A lone tyrosine, flanked by methionines, a leucine and several acidic side chains, marks the binding site on this target, a response regulatory domain-containing protein. The binder is a 78-residue minibinder that meets it mainly with its second and third helices. All structures and binding effects here are computed, not measured.

Target sequence: MRYSKQILLVEDDDLDMMMVESALTNLEVHNQLIMKRDSEDALDYLRNRSNVEPCFILLDWNIPKMNGEEFLTIVKADDRLKKIPVVILSTSNIREDIDKGFELGAAGYIVKSKDYEQSINTIGAIMKYWDLCEQPPSGG

Starting binder: SLKLSPSEEEALKEALRIVEAIRRYAEEYLRKFPESESARRILGALQAMVKLGMLSPDVLENFMRRAIAILKREAAAQ

Each round mutates the reference, meaning the best binder so far.

## Round 1: Asp58

Changing aspartate 58 to proline leaves the ranking about level. Both residues, on the binder's third helix, only graze target Thr25, so there is probably little to gain or lose. The start remains the reference.

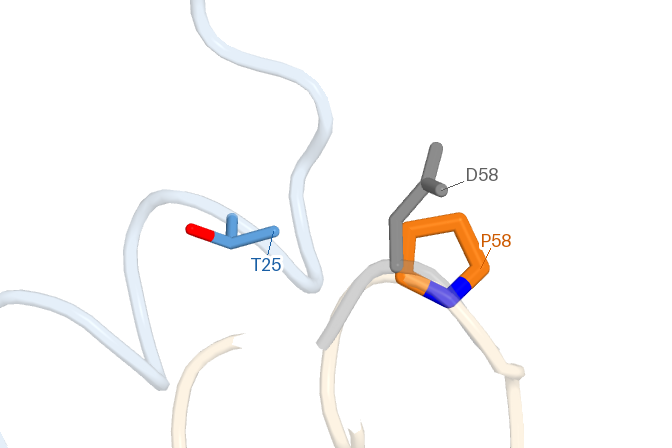
Aspartate 58 to proline beside target Thr25, with the old side chain gray, the new one orange and the target residue blue. In every panel, a dashed line is a polar contact in that particular model; only those that persist from model to model count as bonds in the text.

## Round 2: Ala48 and Asn62

Alanine 48 to leucine, with asparagine 62 to glutamate, ranks far lower. In the reference, Ala48 on the second helix nestles against target Tyr116 and Glu117, while Asn62 on the third hydrogen-bonds to target Glu21. The variant cannot be placed reliably. Crowding by leucine and repulsion between glutamates are both plausible causes.

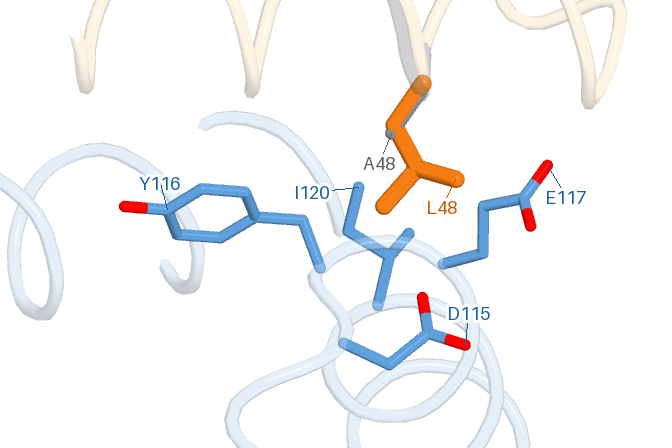
Alanine 48 to leucine near target Tyr116 and Glu117, overlaid on the reference pose.

## Round 3: Arg41 and Lys51

Together, arginine 41 to glutamate and lysine 51 to methionine are predicted to weaken binding greatly. The original second-helix residues form salt bridges, Arg41 with target Asp13 and Asp16, and Lys51 with target Glu117. No dependable complex emerges, perhaps because two positive charges vanish and an acid would face other acids.

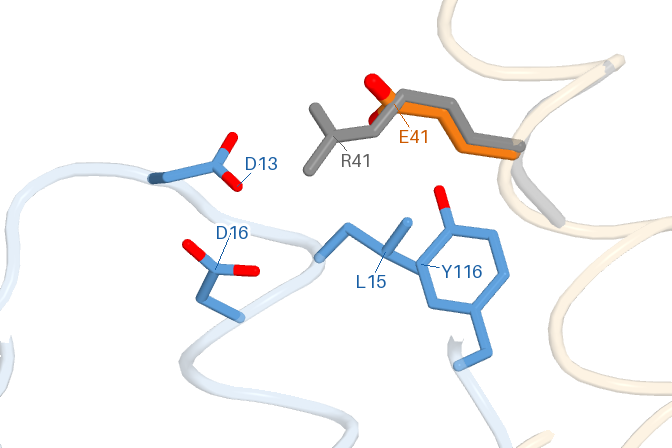
Arginine 41 to glutamate near target Asp13 and Asp16, overlaid on the reference pose.

## Round 4: Arg41 and Val59

Arginine 41 to tyrosine plus valine 59 to tyrosine comes out behind in the prediction. Tyrosine cannot replace arginine's salt bridges, and may be too bulky where Val59, on the third helix, meets target Thr25 and Asn26. The variant's placement is too uncertain to tell.

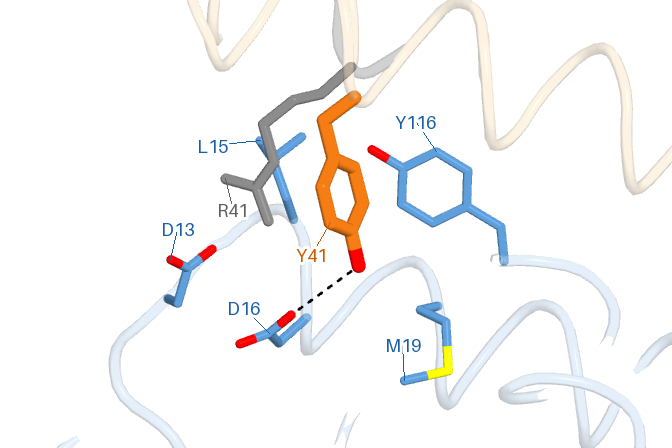
Arginine 41 to tyrosine near target Asp13, Asp16 and Tyr116.

## Round 5: Ala45

Alanine 45 to methionine ranks higher and becomes the reference. On the second helix, alanine touches target Met19 and Tyr116, whereas methionine lies against Leu15 and Tyr116. Binder Ile42 and Ile70 also gain contact with Leu15, although binder Asn62 loses its hydrogen bond. The longer, flexible side chain probably fills this hydrophobic patch better.

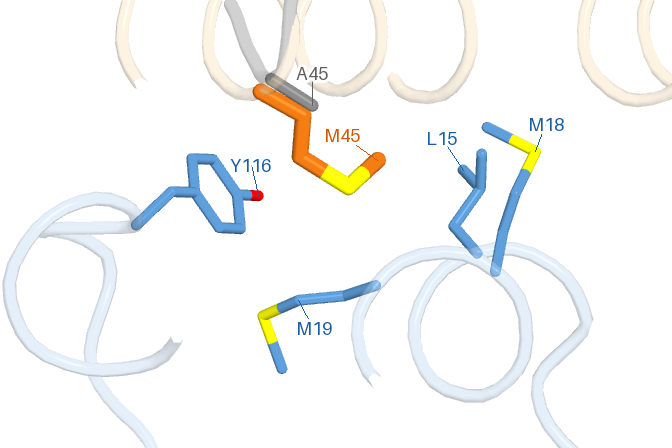
Alanine 45 to methionine among target Leu15, Met18, Met19 and Tyr116.

## Round 6: Arg41

Arginine 41 to lysine makes no clear difference in the prediction, and the reference stands. Lysine keeps the salt bridges to target Asp13 and Asp16 and the packing against Leu15 and Tyr116, but drops the hydrogen bond to Tyr116. Charge appears to matter more than that bond.

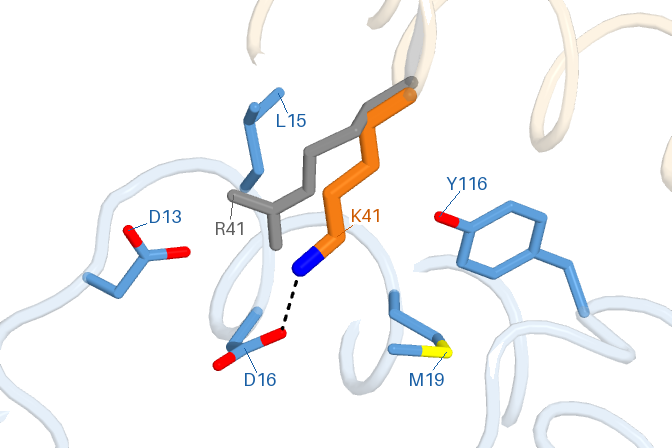
Arginine 41 to lysine with target Asp13, Leu15, Asp16 and Tyr116.

## Round 7: Met45 and Phe63

With methionine 45 to lysine and phenylalanine 63 to tryptophan, the design ranks lower. Lys45 gains a salt bridge to target Asp16 but leaves Tyr116, as does binder Ala48. Either ring at third-helix position 63 rests on target Met18. Lost packing around the tyrosine may outweigh the new charge pair, though neither mutation is tested alone.

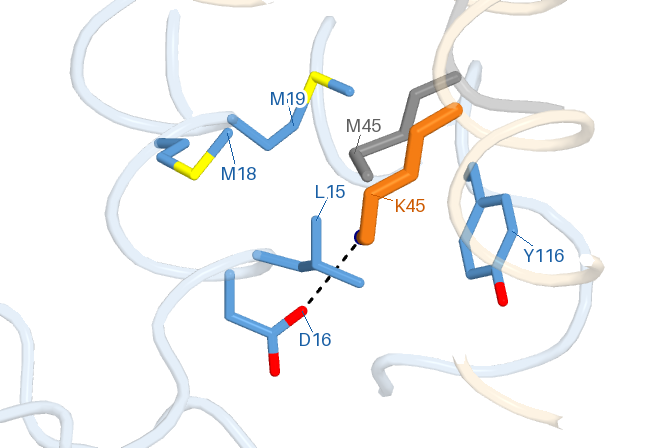
Methionine 45 to lysine near target Leu15, Asp16, Met19 and Tyr116.

## Round 8: Ala48 and Phe63

Alanine 48 to asparagine, paired with phenylalanine 63 to valine, comes out far behind in the prediction. Asn48 keeps target Tyr116 but loses Glu117, while Val63 still reaches target Met18. Binder Met45 and Leu52 lose target Tyr116 and Ile120, respectively. A larger polar residue may unsettle the second helix, and removing the aromatic ring may also cost packing.

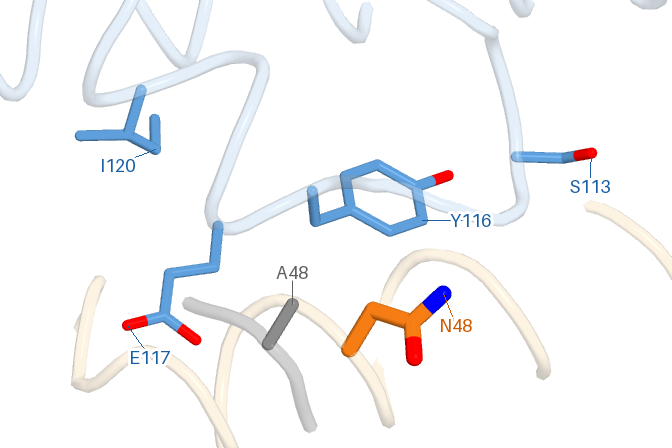
Alanine 48 to asparagine near target Tyr116, Glu117 and Ile120.

## Round 9: Leu52

Leucine 52 to proline is predicted to weaken binding. Leucine leans on target Glu117 and Ile120, while proline makes no lasting contact. Lacking a backbone amide hydrogen, proline may also distort the end of the second helix.

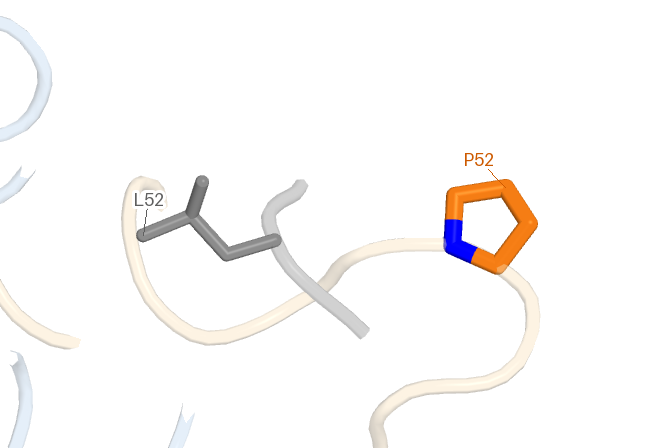
Leucine 52 to proline, with the old binder overlaid on the new pose and no target residue near enough to draw.

## Round 10: Ile70

Mutating isoleucine 70 to methionine ranks lower. From the third helix, isoleucine touches target Asp14, Leu15 and Met18, but methionine retains only Leu15. A compact, branched side chain seems to fit this spot better.

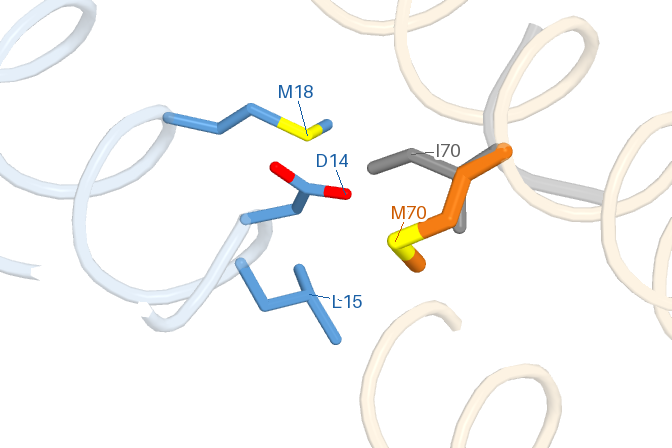
Isoleucine 70 to methionine beside target Asp14, Leu15 and Met18.

## Round 11: Arg66

Arginine 66 to lysine comes out ahead in the prediction and joins Met45 in the reference. Both residues reach from the third helix to lie along target Met18 and form a salt bridge with Glu21, so the contacts do not explain the gain.

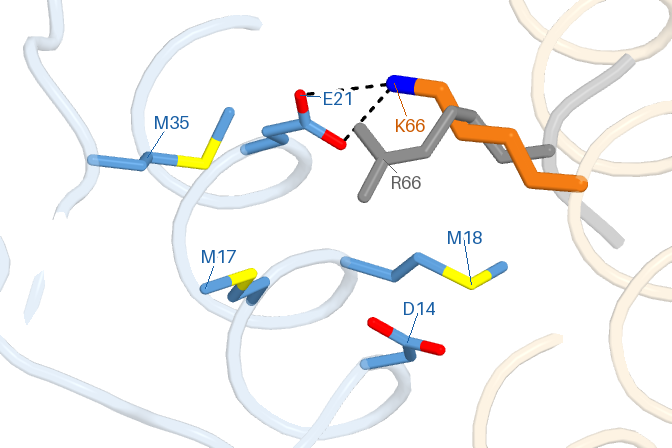
Arginine 66 to lysine near target Met18 and Glu21.

## Round 12: Val59

Valine 59 to alanine ranks about the same, leaving the reference unchanged. Valine's contact with target Thr25 dwindles to a graze, and binder Arg41 picks up a hydrogen bond to target Tyr116. The packing on Thr25 appears dispensable.

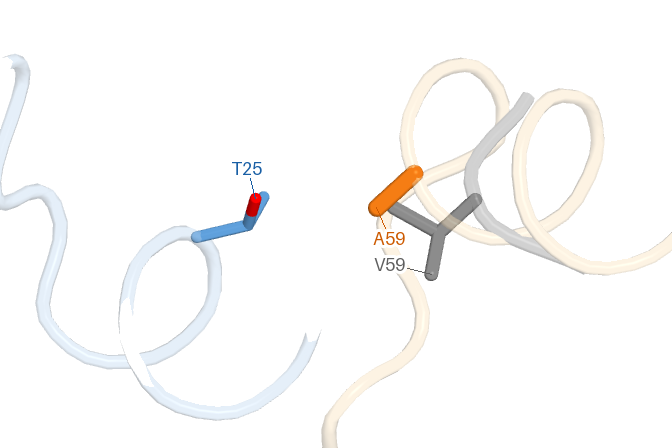
Valine 59 to alanine beside target Thr25.

## Round 13: Arg41 and Ala48

Combining arginine 41 to lysine with alanine 48 to glutamate is predicted to weaken binding sharply. The modelled complex is unreliable. Since Lys41 is tolerated in round 6, suspicion falls on Glu48, which would bring bulk and negative charge up against target Tyr116 and Glu117.

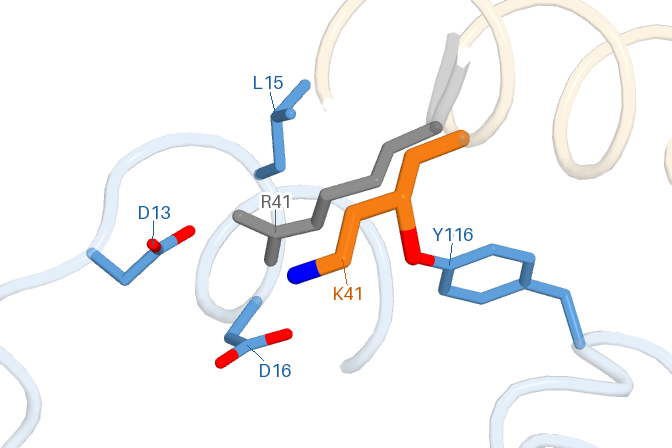
Arginine 41 to lysine near target Asp13, Asp16 and Tyr116.

## Round 14: Lys66 and Arg73

Lysine 66 to aspartate with arginine 73 to tyrosine ranks lower. Asp66 still touches target Met18, but sets a like charge beside Glu21. Farther along the third helix, Tyr73 gives up arginine's salt bridge to target Asp14 and finds no stable partner. Either lost charge pair could contribute.

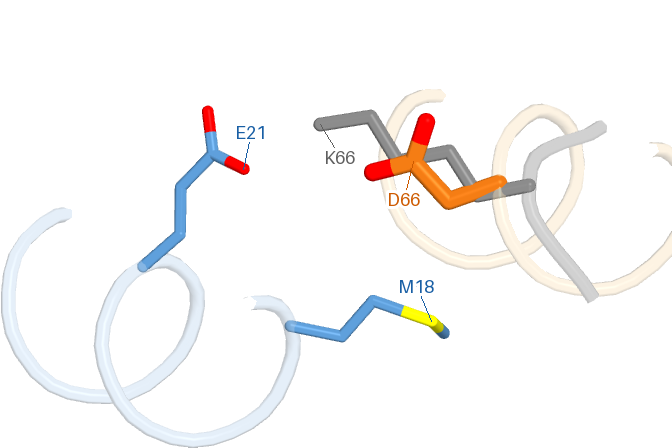
Lysine 66 to aspartate beside target Met18 and Glu21.

## Round 15: Ile42 and Met45

Isoleucine 42 to tryptophan and methionine 45 to tyrosine leave the design far behind in the prediction. Trp42 only brushes target Leu15, which isoleucine packs against. Tyr45 also loses Leu15, although it reaches target Ile120 and hydrogen-bonds to Ser22 and the Met18 backbone. Those additions apparently cannot offset a poorer fit around Leu15.

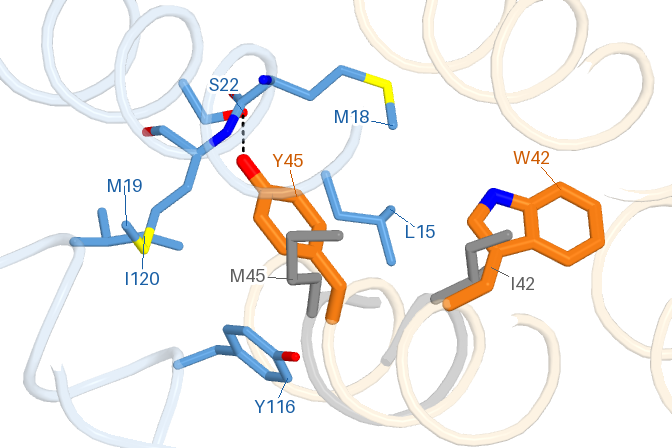
Methionine 45 to tyrosine and isoleucine 42 to tryptophan near target Leu15, Met18, Ser22 and Tyr116.

## Round 16: Arg41

On its own, arginine 41 to isoleucine ranks lower. Isoleucine preserves the packing against target Leu15 and Tyr116 but cannot pair with Asp13 or Asp16. Set beside the tolerated lysine, this suggests that the position needs positive charge.

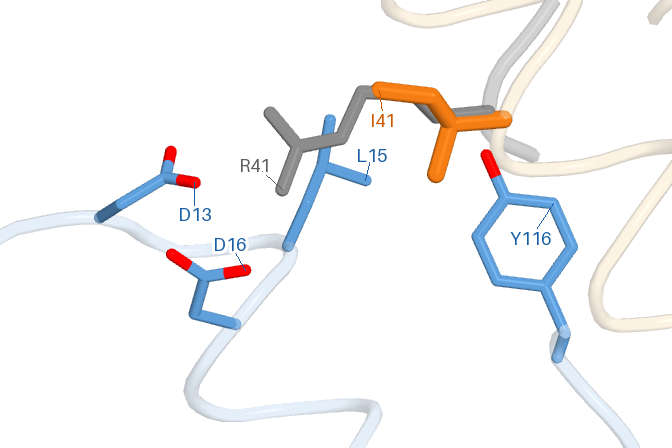
Arginine 41 to isoleucine with target Asp13, Leu15, Asp16 and Tyr116.

## Round 17: Val59 and Ile70

Valine 59 to alanine with isoleucine 70 to valine is predicted to strengthen binding, and both are kept. Ala59 only skims target Thr25, Val70 preserves the contacts with target Asp14 and Leu15, and binder Glu37 gains a salt bridge to target Lys114. Ala59 alone is neutral in round 12, which points to Val70 or the combination, perhaps through a small shift in how the binder sits.

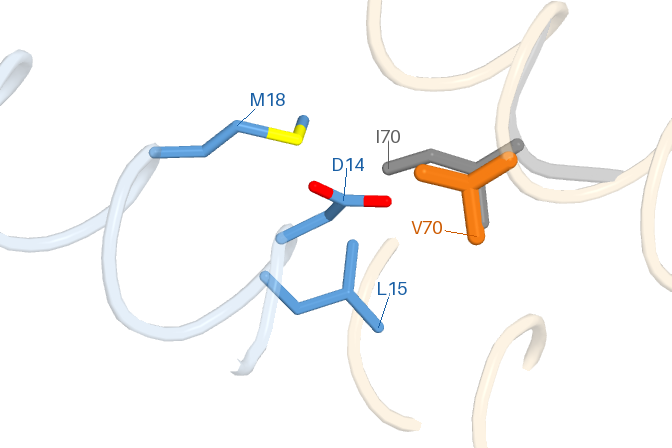
Isoleucine 70 to valine beside target Asp14, Leu15 and Met18.

## What this target wants

The best design comes from round 17 and ranks far higher than the start. It carries alanine 45 to methionine, valine 59 to alanine, arginine 66 to lysine and isoleucine 70 to valine.

Final binder: SLKLSPSEEEALKEALRIVEAIRRYAEEYLRKFPESESARRILGMLQAMVKLGMLSPDALENFMRKAIAVLKREAAAQ

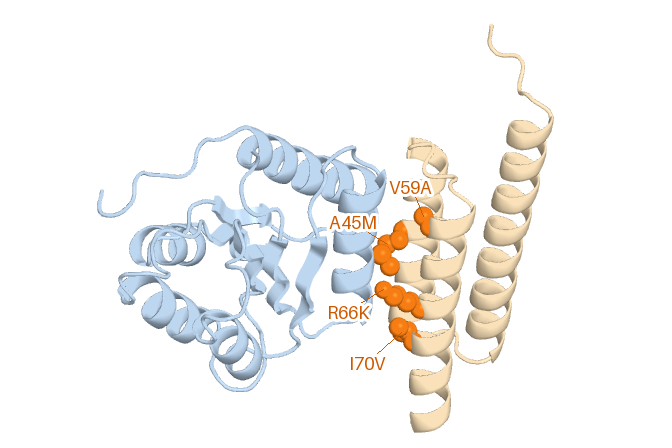
The final complex, with the target pale blue, the binder pale orange and side chains that differ from the start as orange spheres.

The predictions favor a closely fitted hydrophobic center. On the binder's second helix, that means flexible Met45 against target Leu15, Met19 and Tyr116, small Ala48 against target Tyr116, and Leu52 against target Ile120. On the third, Phe63 covers target Met18, and a compact, branched residue at 70 meets target Asp14 and Leu15.

Around that center, they favor positive charges facing the target's acids: arginine or lysine at binder position 41 for Asp13 and Asp16, and lysine at 66 for Glu21. Binder Lys51 and Arg73 pair with target Glu117 and Asp14, although their value, like that of Ala48 and Phe63, is inferred only from double mutations. Binder positions 58 and 59 look more forgiving.

The predictions argue against acids facing acids, an uncharged residue at 41, proline at 52, larger side chains at 48, and bulky rings at 42 and 45 together. New polar contacts appear to be a poor trade when they cost packing on the target's Leu15 or Tyr116.